Researcher: How does a small protein grip a site where exposed oily side chains and loop backbone lie among charged groups? The target is ribosomal protein S18-alanine N-acetyltransferase from a Nitrososphaerota archaeon, and the binder is a 77-residue minibinder.

Target sequence: MPDAKNNTKIRFATSKDIAEVISINFKTLPEHYSNSFFMELLLDSPETFVVAENNNKIIGYIMCRIEYGFSVIKKMSLARKGHVVSFAVLEEYRGKGIGKKLVEQAIEGMKIKKCNESYLEVRTDNIPAIKLYENLGFNRIATLNTYYKDSRNAFLMSAKLDRNN

Starting binder: MKKITKEEFKDKLEKFKNSGTAEDKEEMKELLDEALTLSDEEIKERFSFEGDEEEAKEVLKGIYKEVDKNYEKVLNQ

Computed backbone of the complex, before any changes:
């Protein structure tokens, strides 16, 4: 029987999902945010806040923020940037392509919001996530020393977004 | 007197983001107010925006809103 069960639904989050998203964040990531911050990102950019649902349970999420400033790719160019703020899939559901689908949908949302690029920070020892991002067109731009609260390093990764040319 | 370069604009924006003082924020808002009086073509040339010309002002307006938000949060802490 194939392991890739296609019953997982990728959809935009609603406010009803936030409690489960916060629970996943606590279980899977050391970086935690207030309830109001999750709600802020949902309300400000619903097109880039995506959940994975399996059997009426949220099993993964990605949430993003649209930011304005200088490009991380072209240092002296202004850009509208899609920042992947937090991204997780419950451990028992990993390795099934769910993370890829979440990132792909968030990137589509960033294109709808007219972002020129996307960027993120990822722990330098998180090889599966780094590989996922590389396969989706992200490149390592820099190393951010002692970026996390536990003094671990991050890679700054970015992808140029192909908007309506 | 002086028309700041995009390098100077970038440096001031980064200084504000790092230090967050009310003086840095006010200086940044003044620079953004001035920049928003420019035509879209002038903004694109001056700030090297690679998107559509009509979007250059919207990016500057987005920066302004982010600067304004942070100023209020700093004052409320």
């Amino acid at each position: 029987m194939p392991d890739a069960k296609n019953n997982t639904k990728i959809r935009f989050a609603t406010s009803k999902d936030i409690a489960e998203v916060i629970s996943i964040n606590f279980k899977t990531l050391p970086e935690h945010y207030s309830n109001s911050f999750f709600m802020e990102l949902l309300l400000d950019s619903p097109e880039t806040f995506v959940v994975a649902e399996n059997n009426n349970k949220i099993i993964g999420y990605i949430m993003c923020r649209i930011e304005y400033g200088f490009s991380v790719i072209k240092k002296m160019s202004l850009a509208r940037k899609g920042h992947v703020v937090s991204f997780a899939v419950l451990e028992e559901y990993r390795g099934k392509g769910i993370g890829k689908k979440l990132v792909e949908q968030a990137i589509e949302g960033m294109k709808i919001k007219k972002c020129n690029e996307s960027y993120l920070e990822v722990r330098t020892d998180n090889i599966p996530a780094i590989k996922l991002y590389e396969n989706l067109g992200f490149n390592r731009i820099a190393t951010l020393n002692t970026y996390y609260k536990d003094s671990r390093n991050a890679f700054l990764m970015s992808a140029k977004l192909d908007r309506n040319n | 007197m002086k028309k700041i370069t995009k390098e100077e604009f970038k440096d001031k924006l980064e200084k504000f983001k790092n230090s967050g003082t009310a003086e840095d924020k006010e200086e940044m808002k003044e620079l953004l107010d001035e920049a928003l009086t420019l035509s879209d073509e002038e903004i694109k040339e001056r700030f090297s925006f690679e998107g559509d010309e009509e979007e250059a002002k919207e990016v500057l307006k987005g920066i302004y809103k982010e600067v304004d938000k942070n100023y209020e949060k700093v004052l409320n802490q």

Modeller: It has to cover the oily patches while leaving polar groups a partner or access to water. Every structure and binding change here is computed, with no measurement to confirm it. Each step makes substitutions in the template, the best binder so far.

Researcher: Would K to R at position 6, with S to A at position 48, be a gain or a loss for binding?

Modeller: A predicted gain, and this becomes the template. Binder R6 still rests on target M76 and adds a hydrogen bond to its backbone. A48, like serine, bonds through its backbone to target S77. The pose shifts and binder E58 pairs with target R80, so neither substitution earns sole credit.

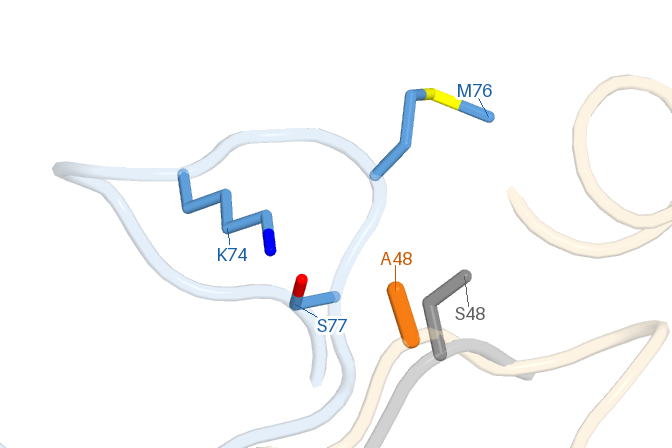
S to A at position 48 beside target K74, M76 and S77, with the old side chain gray, the new orange and target residues blue. Only one of the repeated predictions is pictured each time, with dashes for its possible hydrogen bonds; the text goes by what most predictions agree on, which may be fewer bonds.

Researcher: Does binding survive E to D at position 58 intact?

Modeller: Yes, predicted binding is about level, and the template stays. The shorter acid loses the salt bridge to target R80, suggesting that this pairing contributes little.

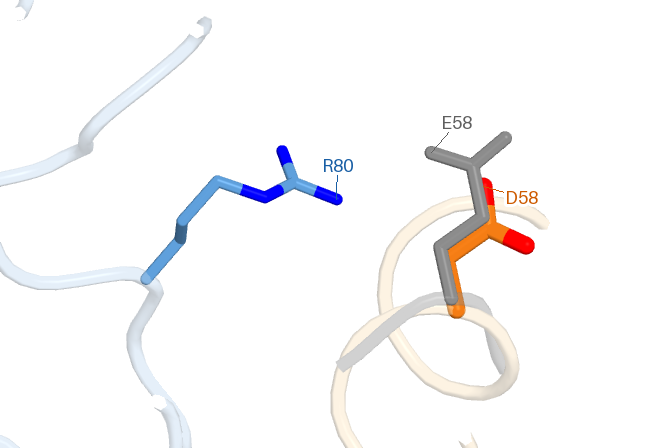
E to D at position 58, with target R80.

Researcher: Is F to Y at position 49 bad news for binding?

Modeller: No, the prediction is good news, and we keep it. The loop's ring still lies against target L78 and now reaches A79, while binder R6 gains contact with target F70. This broader packing may explain the gain, despite the loss of binder E58's salt bridge.

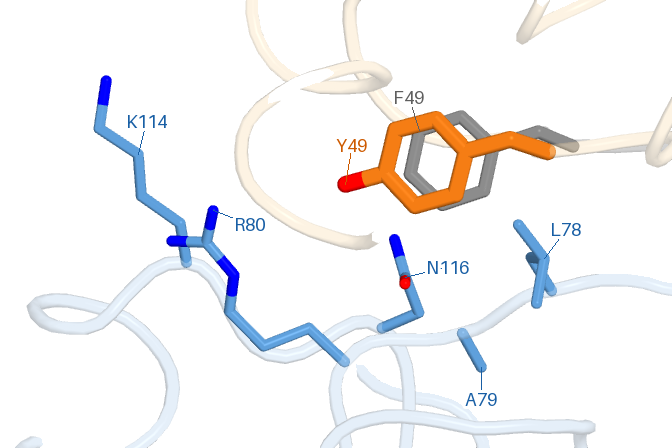
F to Y at position 49, with target L78, A79 and N116.

Researcher: Would F to L at position 9 help or hurt?

Modeller: It is predicted to hurt, so we drop it. Leucine still meets target F70 from helix 1, but binder R6 loses both its F70 contact and its bond to the target's M76 backbone. The ring may help seat its neighbours.

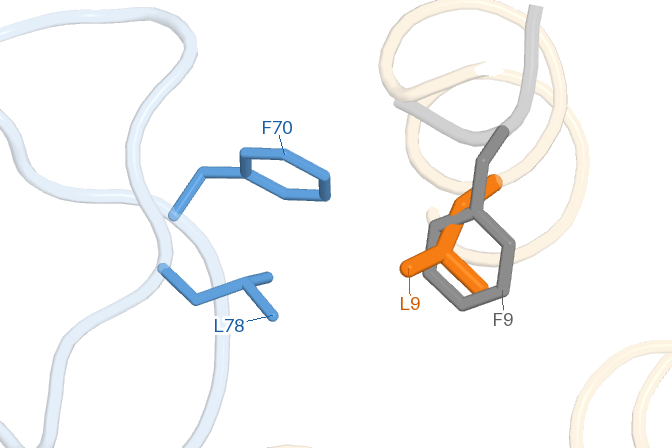
F to L at position 9, with target F70 and L78.

Researcher: Does binding withstand L to F at position 13?

Modeller: No, it weakens in the prediction, and the template stays. The ring adds target G69 to leucine's F70 contact, but binder R6 leaves F70. Extra bulk may disturb the fit around that residue.

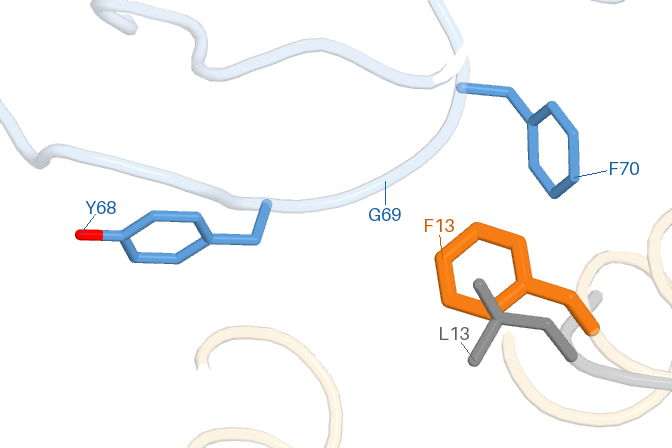
L to F at position 13, with target Y68, G69 and F70.

Researcher: Is F to L at position 9, with D to E at position 52, bad news?

Modeller: Yes, binding is predicted to weaken, so neither is kept. L9 still touches target F70, but the longer loop acid loses aspartate's salt bridge to target R163. The pose shifts, and binder E50 loses its pairing with target K160. Either substitution could contribute.

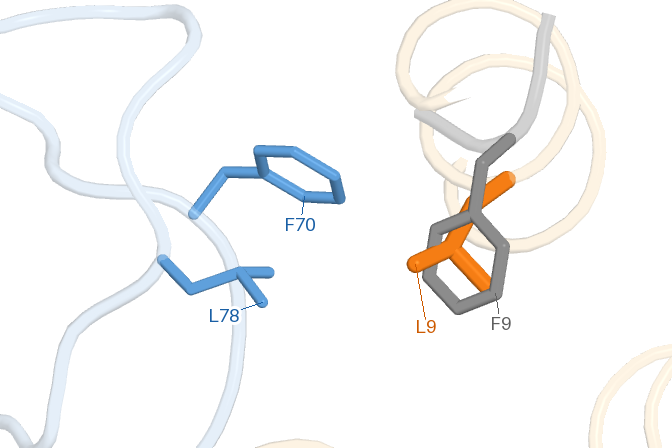
F to L at position 9, with target F70 and L78.

Researcher: Would D to P at position 40, with E to F at position 72, be a gain or a loss?

Modeller: A computed gain, and both join the template. Neither original residue holds the target steadily, nor does P40, and F72 only grazes target R65. Elsewhere, binder Y49 gains a hydrogen bond to target N116, and binder K10 one to the target's K75 backbone. The benefit may be indirect.

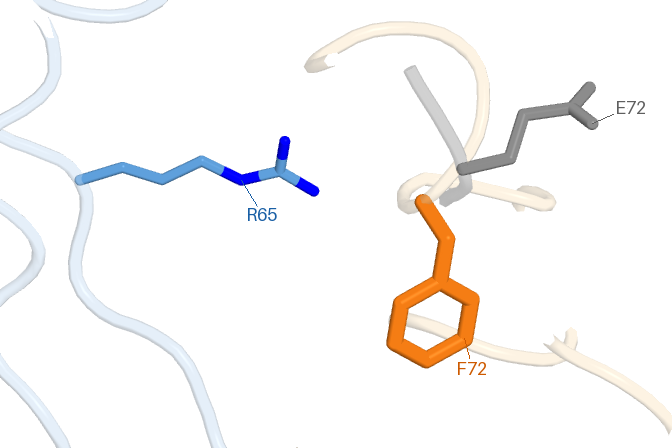
E to F at position 72, with target R65.

Researcher: Does binding survive F to L at position 9 with F to Y at position 16?

Modeller: Yes, it is predicted to hold about level, and the template stays. L9 keeps target F70, and position 16 has no lasting target contact either way. Binder R6 again loses its bond to target M76, so that loss need not be costly.

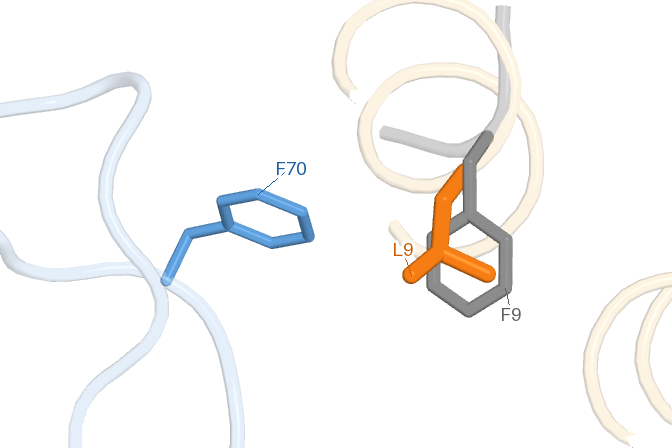
F to L at position 9, with target F70.

Researcher: Is G to K at position 62, with L to N at position 75, bad news?

Modeller: Yes, predicted binding falls, and we discard both. K62 lies against target Y68, which glycine hardly reaches. In helix 5, N75 gives up leucine's packing on target V85 and merely brushes Y147. Losing that oily contact may matter, but the effects are not separated.

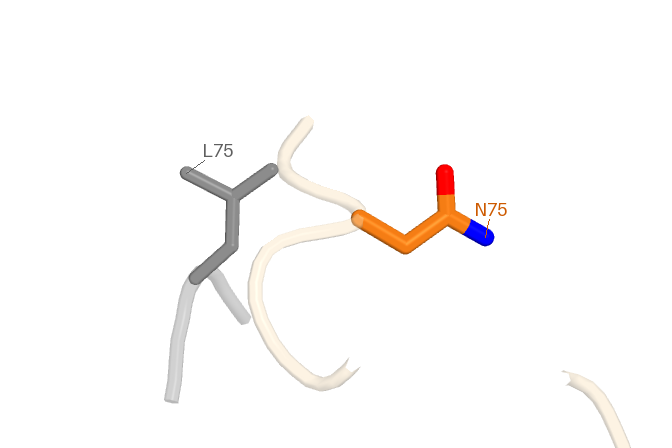
L to N at position 75, with the old binder overlaid on the new pose and no target residue near enough to draw.

Researcher: Would L to V at position 13, with F to P at position 72, help or hurt?

Modeller: A large loss is predicted, so the template stays. The shorter V13 scarcely reaches target F70, and binder R6 and K10 lose their bonds to the target's loop backbone. P72 stays marginal to the interface, but lacks a backbone NH and may distort helix 5.

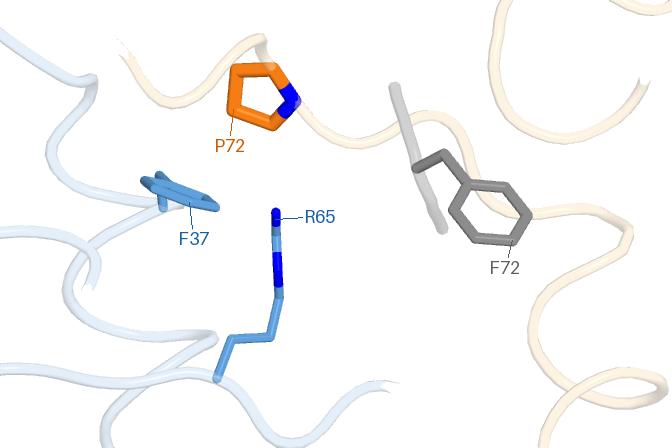
F to P at position 72, with target F37 and R65 and the old binder overlaid on the new pose.

Researcher: Does binding withstand V to G at position 74 with L to E at position 75?

Modeller: Yes, the prediction changes little, and neither is adopted. G74 loses valine's contact with target F37. E75 trades packing on target V85 for packing and a hydrogen bond with Y147, though near the like-charged target E121. These effects may offset one another, so leucine appears replaceable.

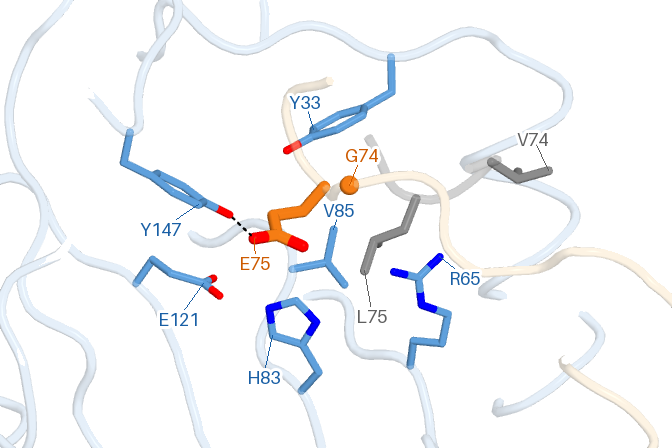
V to G at position 74 and L to E at position 75, with target V85, E121 and Y147 and the old binder overlaid on the new pose.

Researcher: Is Y to F at both positions 49 and 71 bad news?

Modeller: Yes, weaker binding is predicted, and both tyrosines stay. Without hydroxyls, the rings still touch target L78 and R65 respectively, but position 49 loses its hydrogen bond to target N116, and position 71 its bond to target E40. This agrees with the earlier preference for Y49, without isolating Y71.

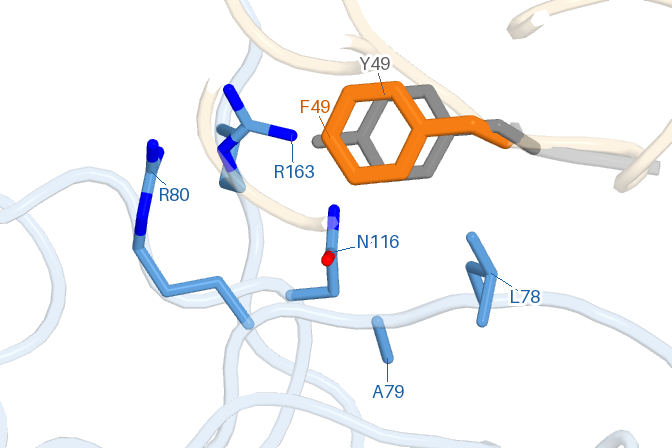
Y to F at position 49, with target L78, A79 and N116.

Researcher: Would E to I at position 55, with Q to L at position 77, be a gain or a loss?

Modeller: A large predicted loss, so we drop both. In helix 4, isoleucine touches target R163 but cannot replace glutamate's salt bridge to it or hydrogen bond to target N165. L77 settles on target Y33, which glutamine only skims. The added oily contact seemingly fails to repay the lost polar ones.

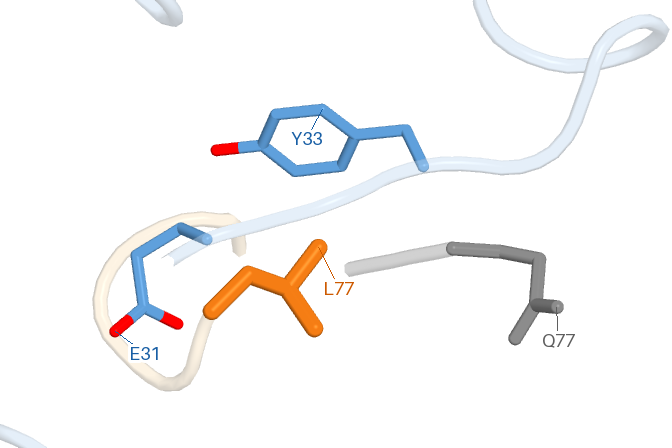
Q to L at position 77, with target E31 and Y33 and the old binder overlaid on the new pose.

Researcher: Does binding survive K to Q at position 12 with E to P at position 53?

Modeller: Yes, and it is predicted to improve, making this the template. Neither position contacts the target steadily, before or after. Binder E50 gains a backbone hydrogen bond to target N116, but the contacts offer no clear explanation.

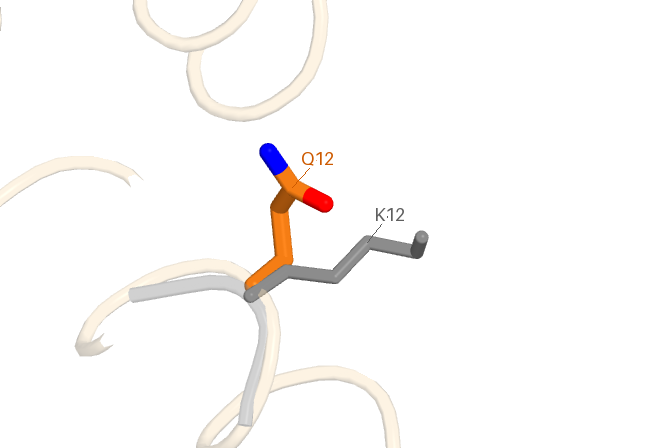
K to Q at position 12, with no target residue near enough to draw.

Researcher: Is F to L at position 9, with A to I at position 22, bad news?

Modeller: No, it is neither good nor bad in the prediction, and the template stays. L9 keeps target F70, binder R6 loses its bond to target M76, and position 22 remains off the interface. Leucine at 9 thus seems tolerable in some settings, without ever bringing a gain.

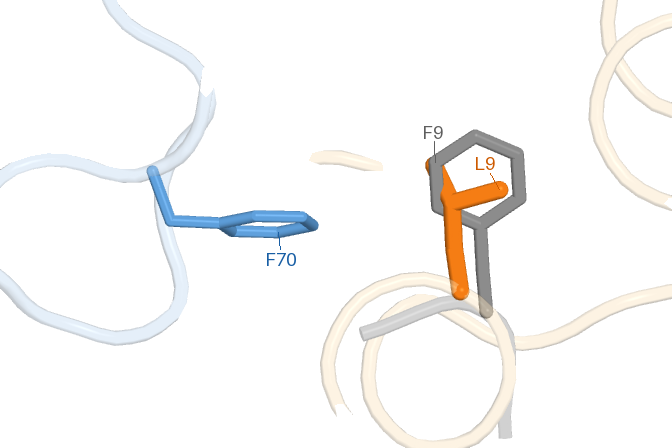
F to L at position 9, with target F70.

Researcher: Which design is best overall, and what does this target want?

Modeller: The one carrying R6, Q12, P40, A48, Y49, P53 and F72, predicted to bind far better than the start: MKKITREEFKDQLEKFKNSGTAEDKEEMKELLDEALTLSPEEIKERFAYEGDPEEAKEVLKGIYKEVDKNYFKVLNQ

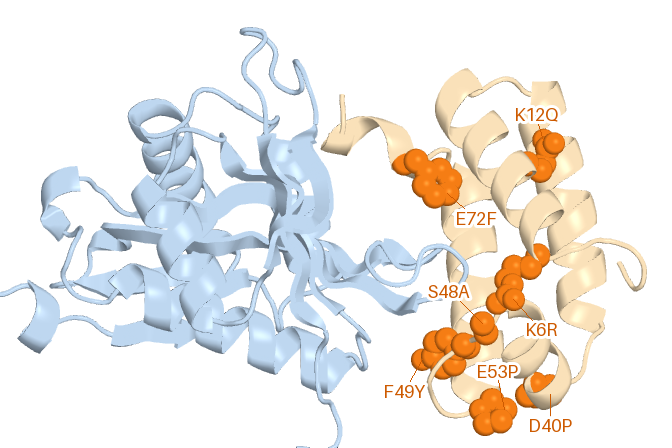
The final complex, with the target pale blue, the binder pale orange and side chains that differ from the start as orange spheres.

Modeller: The predictions favor covering target F70 with binder F9 and a medium-sized L13, while long, basic R6 and K10 bond to the neighbouring loop backbone. Oily binder F47, V59, L60 and I63 cover target L78 and Y68. Binder Y49 and Y71 combine ring packing with hydrogen bonds to target N116 and E40 respectively. Acidic binder E50 meets target K74 and K160, and E55 meets R163. Binder positions 58, 74 and 75 appear more forgiving.

They disfavor phenylalanine at 13 or 49. Valine at 13, proline at 72, isoleucine at 55 and asparagine at 75 also look best avoided, although each appears only alongside another substitution.